# Design review of an antibody Fv against ATG12

The target was ATG12, a ubiquitin-like autophagy protein, from Sclerotinia sclerotiorum.

Target sequence: MTSSLLLTNLPHDSSSALEHAFSFPTAKITVRFQPIGSAPILQRPVSKISSSQQRFETVVAYLRRVLKLDRKGGEGDSVFLYVNSCFAPALDEVVGNLHRCFKDSKDQLIVTYSMTPAFG

Starting Fv: VH: EVQLVQSGAEVKKPGSSVKVSCKASGYTFSDYNISWVRQAPGQGLEWMGEIDPLLGTTYYAQKFQGRVTITADESTSTAYMELSSLRSEDTAVYYCARTRMTPLDGIDYWGQGTLVTVSS VL: NFMLTQPHSVSESPGKTVTISCTRSSGSIGDNSVQWYQQRPGSAPTTVIYRNTNRPSGVPDRFSGSIDSSSNSASLTISGLKTEDEADYYCQSYDSDTSGLVFGGGTKLTVL

In silico complex, binder last:
């Protein structure tokens, strides 16, 4: 069950749903990072992403950077990211689609993260 | 070596805008944030805002909210700060500065500064 | 939000030791790390202390930083003062509530 299904769940009321999907690529997206378990707390847990066209892999790269997981001379530690409590998005998923489908009442996409697999 | 090279001095009239550039070299531009700090003649340092070039996330001091826009162009490794509705009180030297990996660690490299003079 | 308060000026003779204080007005000084910057006249600032006590490469070990939780303050100590240490010094910390950097008002160090 991936973010690809989100596009297939768009309303069937017209081709306008597809046009709306293509018409939102430049909006800023609010993401809130939340740690699970022993994962470190971020000093800046909320980020406004400059383009809804960003891919989820860039969100992963950002988190790894601020957690200092890709340090030179060391092995990268694992970090696991989830939306909608337990869903791990594909790296190529468009962040704007994730935000549209999973945003909370404060218009934030909650991205939880763990240093170990959290669900399973 | 890490360098931050800023655009040259500017003289502006009240009510206009100024855009200062900051060309970064000697490191991977998207790995570090860029802060903008100004210093009026004979005064202390004042933080204006910051950009994370990887996600395009911006942070602004409340005093400048609505007047300052900070941007970055990864393809040219250049950050920009635009200050609008200029007043004589905006006469200052404007610095770009590279933030260490997290904002808790502060600034490790400073640009040479750009004098902006606002006079009628 | 909080303020960082520094003495306006301090002075001391070459070879002696000076301490510059940086007092946080609300919340704990220990909540976020403190940095110190040196600015010589006509120049951009340079970092002399980060993460409370660390020196960047090239900064002499006569520069040291410390934190005192009981007075809610940070200190920059410069021992063996030299005339080239004459500069303005700024402390800086991070304000979690505003997501921004906070600078102290600055201290002019005169070496007599």
């Amino acid at each position: 069950m991936t973010s690809s299904l989100l596009l297939t769940n768009l309303p069937h009321d017209s081709s306008s749903a597809l046009e709306h999907a293509f018409s939102f690529p430049t909006a800023k997206i609010t993401v809130r990072f939340q740690p699970i378990g022993s994962a470190p707390i971020l000093q800046r847990p909320v980020s406004k992403i400059s383009s809804s066209q960003q891919r989820f892999e860039t969100v992963v790269a950002y988190l790894r950077r601020v957690l200092k997981l890709d340090r030179k001379g060391g092995e990268g530690d694992s970090v696991f990211l989830y939306v909608n409590s337990c869903f791990a998005p594909a790296l190529d998923e468009v962040v704007g689609n994730l935000h549209r489908c999973f945003k909370d009442s404060k218009d934030q996409l909650i991205v939880t993260y763990s240093m170990t697999p959290a669900f399973g | 070596e890490v360098q931050l090279v800023q655009s040259g001095a500017e003289v502006k009239k009240p009510g206009s805008s100024v855009k200062v550039s900051c060309k970064a070299s000697g490191y991977t531009f998207s790995d570090y944030n860029i802060s903008w700090v100004r210093q009026a003649p004979g005064q202390g340092l004042e933080w204006m805002g910051e950009i994370d070039p990887l996600l395009g996330t911006t942070y602004y001091a409340q005093k400048f909210q609505g007047r300052v826009t900070i941007t970055a162009d990864e393809s040219t490794s250049t950050a920009y700060m635009e200050l609008s509705s200029l007043r004589s009180e905006d006469t200052a030297v404007y610095y770009c500065a590279r933030t260490r990996m997290t904002p808790l660690d502060g600034i490790d490299y400073w640009g040479q500064g750009t004098l902006v003079t606002v006079s009628s | 939000n909080f303020m960082l308060t520094q003495p306006h000026s301090v002075s001391e003779s070459p070879g002696k030791t000076v301490t510059i204080s940086c007092t946080r007005s609300s919340g704990s000084i220990g909540d976020n790390s403190v940095q110190w910057y040196q600015q010589r006249p006509g120049s951009a600032p340079t970092t002399v202390i980060y993460r409370n006590t660390n020196r960047p490469s090239g900064v002499p070990d006569r520069f040291s930083g410390s934190i005192d939780s009981s007075s809610n303050s940070a200190s920059l100590t410069i021992s063996g003062l030299k005339t080239e240490d004459e500069a303005d010094y700024y402390c800086q910390s991070y304000d979690s509530d505003t997501s921004g950097l906070v600078f102290g008002g600055g201290t002019k160090l005169t070496v007599l």

The target site comprised a strand from Val46 to Ile49, a helix face bearing Thr58, Ala61, Tyr62, Arg65 and Val66, and loop residues including Gln43, Arg44, Ser50 and Lys68. Binder residues are marked VH or VL, and unmarked residues belong to ATG12. Numbering is sequential along each chain.

All structures and outcomes were computed, and none was measured experimentally. Each variant was built on and compared with the best design so far, called the template.

## CDR-H2 and the charges near Lys68

With VH T57Y and VL R51E introduced, predicted binding weakened. VH Thr57 had rested against Ser47 and Lys48 and hydrogen-bonded to the Lys48 backbone, while VL Arg51 had placed a positive charge near Lys68. Reversing that charge was chemically plausible, but the variant could not be placed reliably on the target, so its contacts offered no explanation.

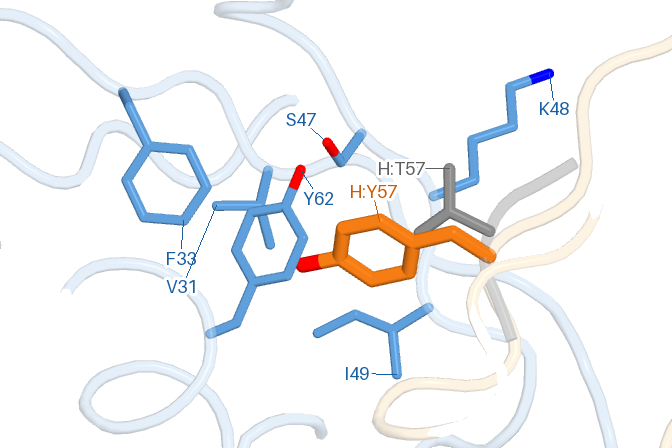
VH T57Y near Ser47, Lys48 and Ile49, with the old side chain gray, the new one orange and target residues blue. Throughout, dashed lines are the polar contacts of just the one model drawn; the discussion ignores those that don't recur across predictions.

For VH L55Q/D105W, the computed call was that binding went down. VH Leu55 had lain against Ile49, Thr58 and Tyr62, and VH Asp105 had formed a salt bridge with Lys68. Making the first polar or removing the charge of the second could each have been costly, though the new pose was too uncertain to tell.

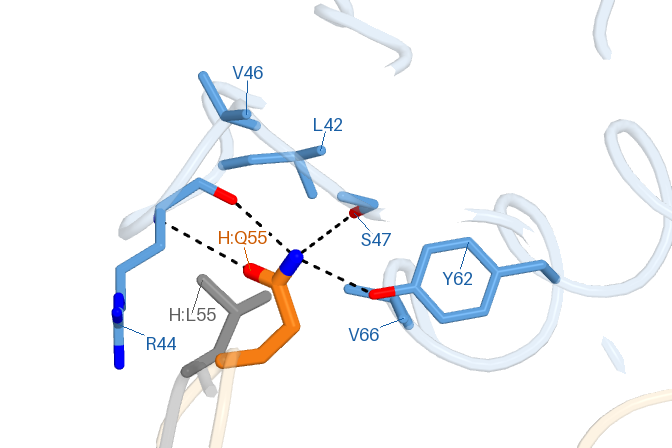
VH L55Q near Val46, Ser47 and Tyr62, with the old binder laid onto the new pose.

## Around Arg44

The predicted affinity class for VL Y94F was greatly improved. In CDR-L3, the tyrosine had contacted Arg44 and hydrogen-bonded to it. Phenylalanine gave up that bond but packed against both Gln43 and Arg44, suggesting that the ring fitted this loop better without its hydroxyl. This variant became the template.

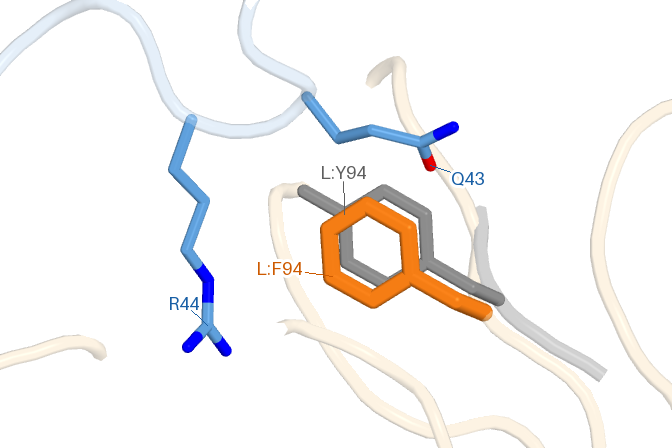
VL Y94F beside Gln43 and Arg44.

When VH E50Y was introduced, modelled binding weakened sharply. The CDR-H2 glutamate had formed a salt bridge with Arg44, and no dependable pose emerged for the variant. A bulky, neutral ring was probably a poor substitute for that charge pair.

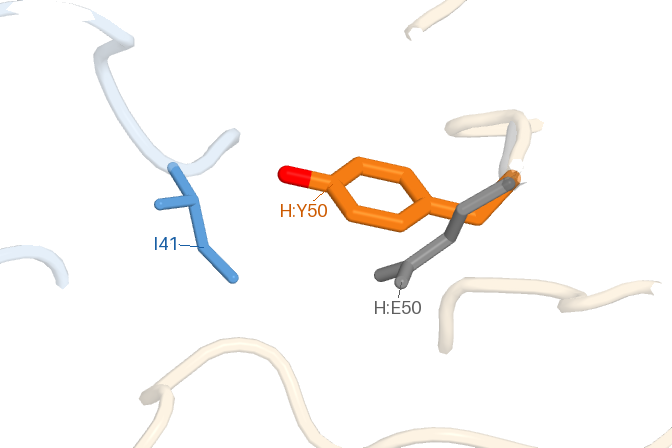
VH E50Y near Ile41, with the old binder superimposed on the new pose.

## The helix face and adjoining strand

The call for VH D52I with VL D31S was a rise in predicted binding. VH Asp52 in CDR-H2 had touched Tyr62 and paired with Arg65. Isoleucine kept the Tyr62 contact, and VH Asp31 took over the salt bridge. VH Met101 also reached Tyr62 and VH Tyr59 bonded to the Val46 backbone, although VH Asn33 lost its bond to Arg65.

A nonpolar neighbour may have suited the Tyr62 ring better. VL position 31 made no steady contact before or after, but neither mutation was tested alone. Both entered the template.

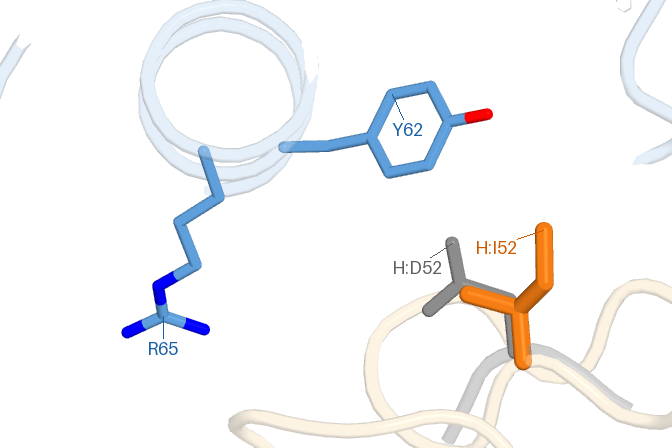
VH D52I beside Tyr62 and Arg65.

For VH T57Y/M101V, computed affinity was severely compromised. VH Tyr57 lay against Lys28 and Lys48, without threonine's Ser47 contact or its bond to the Lys48 backbone. In CDR-H3, methionine had covered Tyr62, Arg65 and Val66, whereas the shorter valine met Arg65 and Lys68. The loss could have arisen at the strand, the helix or both.

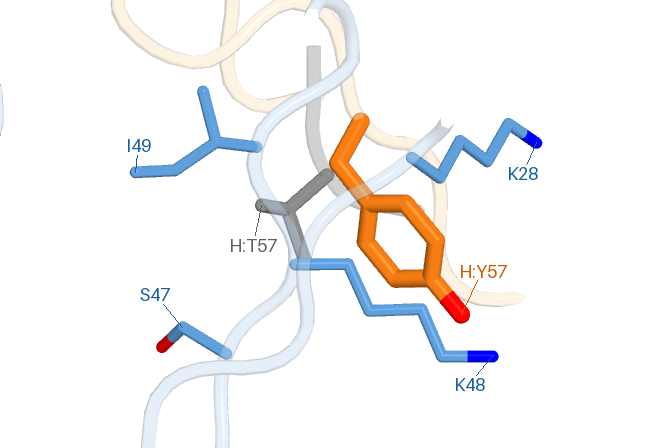
VH T57Y among Lys28, Ser47, Lys48 and Ile49.

Introducing VH L54Y/T57Y greatly weakened predicted binding. VH Tyr54 retained leucine's helix contacts and added Ala61 and a hydrogen bond to Arg65. However, VH Tyr57 again lacked the bond to the strand, VH Ile52 left Tyr62 and VH Leu55 left Ile49. Two large rings may have shifted CDR-H2. VH T57Y was a recurring suspect, but had always been paired with another mutation.

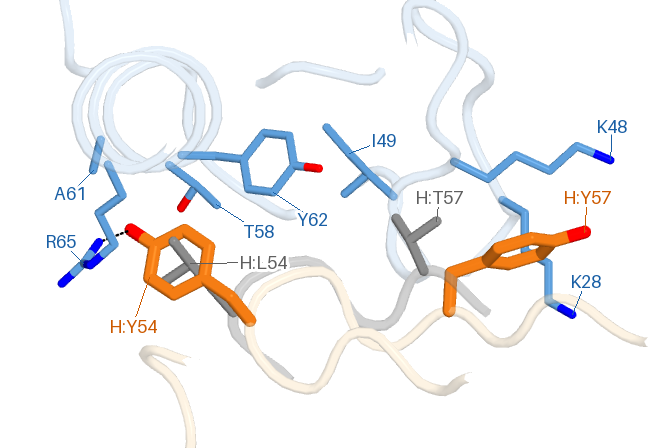
VH L54Y/T57Y with Lys28, Lys48, Thr58, Ala61, Tyr62 and Arg65.

## Contacts at Gln43, Ile49 and Arg44

The call for VH L104S was that modelled binding stayed about flat. The CDR-H3 leucine had leaned on Gln43, and serine instead hydrogen-bonded to it through both side chain and backbone. Polar contacts apparently compensated for the lost packing. The template kept leucine.

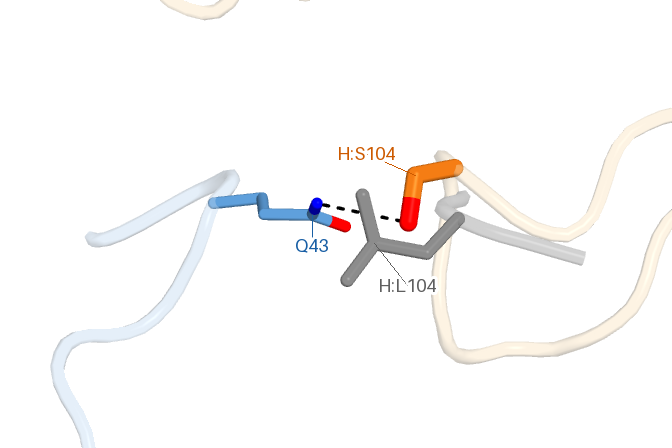
VH L104S beside Gln43.

Predicted affinity for VH L55W was heavily compromised. Leucine had fitted against Ile49 and Tyr62 while its backbone bonded to Ser50. Tryptophan additionally reached Phe33 and Ser47, but the Ser50 bonds disappeared, as did the packing of VH Thr57 along the strand. The larger ring probably pushed CDR-H2 out of alignment.

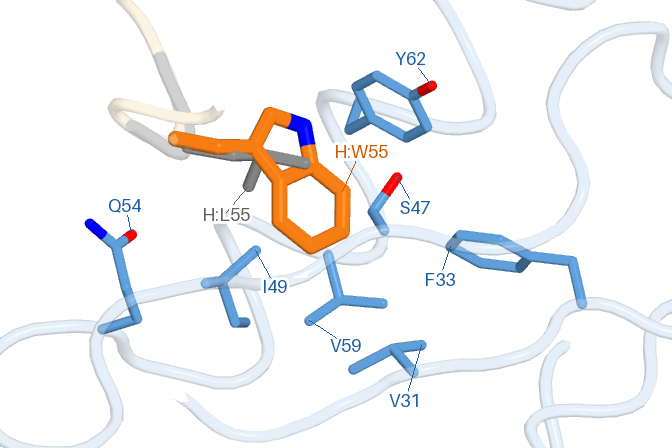
VH L55W among Phe33, Ser47, Ile49 and Tyr62.

With VL S99K introduced, computed binding fell steeply. Lysine preserved this CDR-L3 position's packing and backbone bond with Arg44, so the local contacts did not explain the result. Elsewhere, VH Leu55 and VH Thr57 lost strand contacts, and VH Asp31 switched its salt bridge from Arg65 to Arg71. A positive charge beside Arg44 may have disturbed the overall fit.

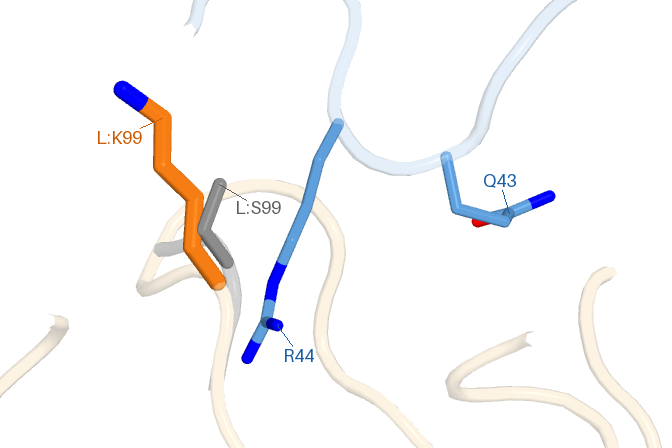
VL S99K beside Gln43 and Arg44.

## CDR-H3 near Lys68

The call for VH T99S/T102D was a slight rise in predicted binding. VH position 99 had no persistent target contact with either side chain. VH position 102 exchanged a hydrogen bond to Gln43 for a salt bridge with Lys68, while VL Asn32 and VL Ser96 picked up bonds to Gln43 and VH Pro103 met Arg44. An acid plausibly suited this basic patch, but the gain could not be assigned to one mutation. Both were carried into the template.

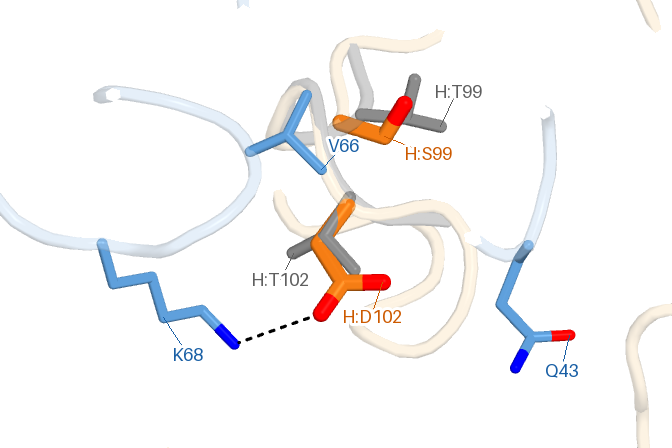
VH T99S/T102D with Gln43, Val66 and Lys68.

Modelled affinity for VH D102S was essentially unaltered. Serine only grazed Val66 and Lys68, so the aspartate's salt bridge appeared dispensable, perhaps because VH Asp105 also served Lys68. The template retained aspartate.

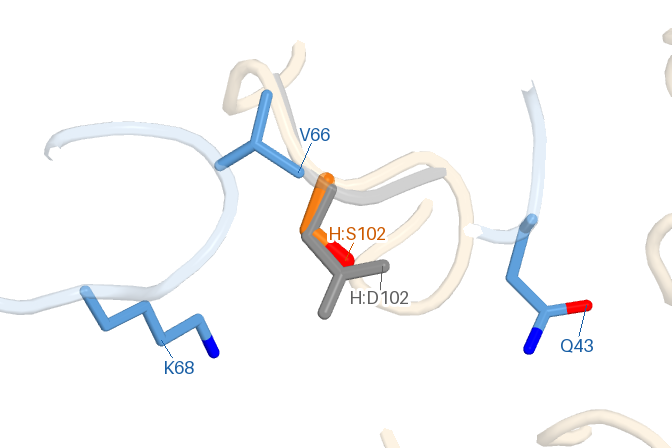
VH D102S near Gln43, Val66 and Lys68.

## The loops at Ser50 and Gln43

When VH G56S/L104H was introduced, predicted binding weakened. VH His104 kept the packing against Gln43 and added a hydrogen bond. VH Ser56, like glycine, only brushed the target, but neighbouring VH Leu55 lost its bond to the Ser50 backbone and VH Ile52 left Tyr62. Glycine may have allowed a CDR-H2 shape that serine disfavored, though a cost from histidine could not be excluded.

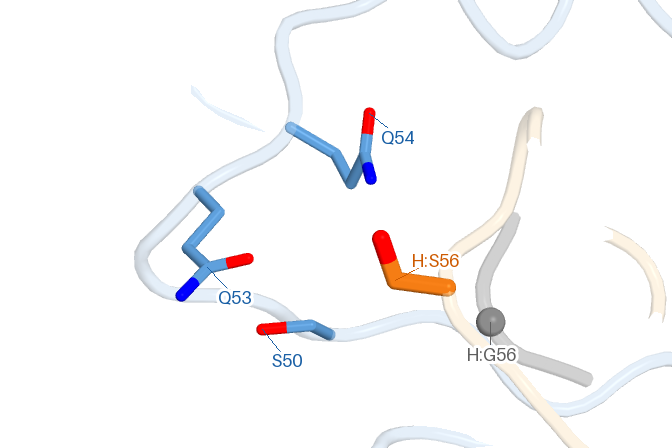
VH G56S near Ser50, Gln53 and Gln54.

For VH P103Y/L104S, the computed call was a large drop in binding. Proline had contacted Gln43 and Arg44, whereas tyrosine packed and bonded with Arg44 alone. VH position 104 moved from Gln43 to a hydrogen bond with Lys68, VH Asp102 lost its salt bridge and VH Met101 left Val66. Because VH L104S alone had been neutral on an earlier template, replacing the rigid proline was the likelier cause.

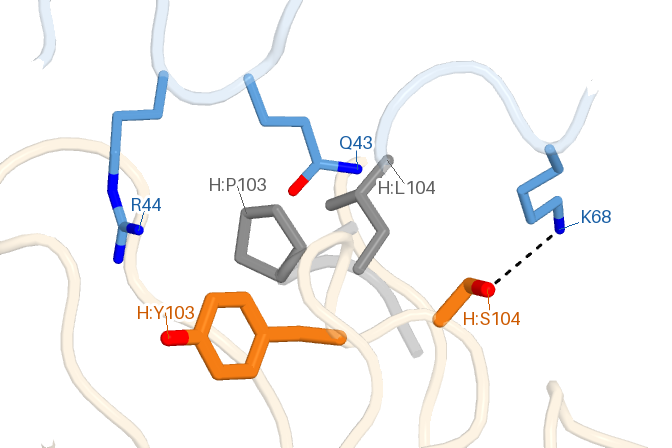
VH P103Y/L104S with Gln43, Arg44 and Lys68.

## The whole interface

The best design carried VH D52I/T99S/T102D and VL D31S/Y94F. It was predicted to bind far better than the start, with a confidently modelled interface.

Final Fv: VH: EVQLVQSGAEVKKPGSSVKVSCKASGYTFSDYNISWVRQAPGQGLEWMGEIIPLLGTTYYAQKFQGRVTITADESTSTAYMELSSLRSEDTAVYYCARSRMDPLDGIDYWGQGTLVTVSS VL: NFMLTQPHSVSESPGKTVTISCTRSSGSIGSNSVQWYQQRPGSAPTTVIYRNTNRPSGVPDRFSGSIDSSSNSASLTISGLKTEDEADYYCQSFDSDTSGLVFGGGTKLTVL

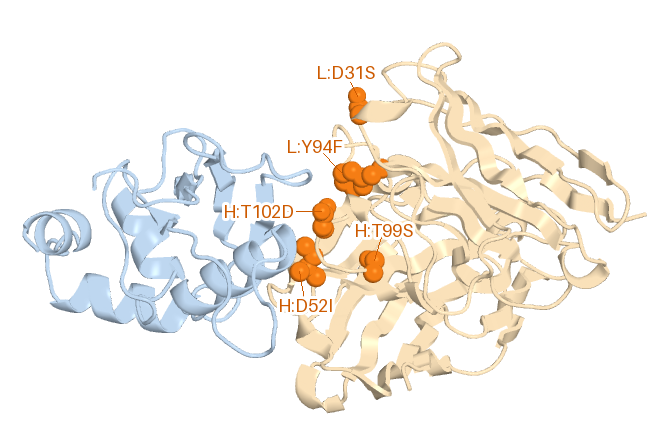
The final complex, with ATG12 pale blue, the binder pale orange and side chains that differ from the start as orange spheres.

The predictions favored a nonpolar centre bordered by acids. VH Ile52, Leu54, Leu55 and Met101 covered the target's Tyr62 and its surroundings, while VH Leu55, Thr57 and Tyr59 hydrogen-bonded to the target backbone along and beside the strand. Acids met the basic rim, with VH Glu50 at Arg44, VH Asp31 at Arg65 and VH Asp105 at Lys68. Against Gln43 and Arg44, phenylalanine was preferred to tyrosine at VL position 94. VH positions 102 and 104 each tolerated serine.

The predictions disfavored tyrosine in place of VH Glu50, tryptophan at VH position 55 and lysine at VL position 99. Less directly, paired mutations argued for keeping VH Gly56, Thr57 and Pro103. Overall, the models favored compact side chains that preserved the backbone hydrogen bonds over larger ones that added contacts at their expense.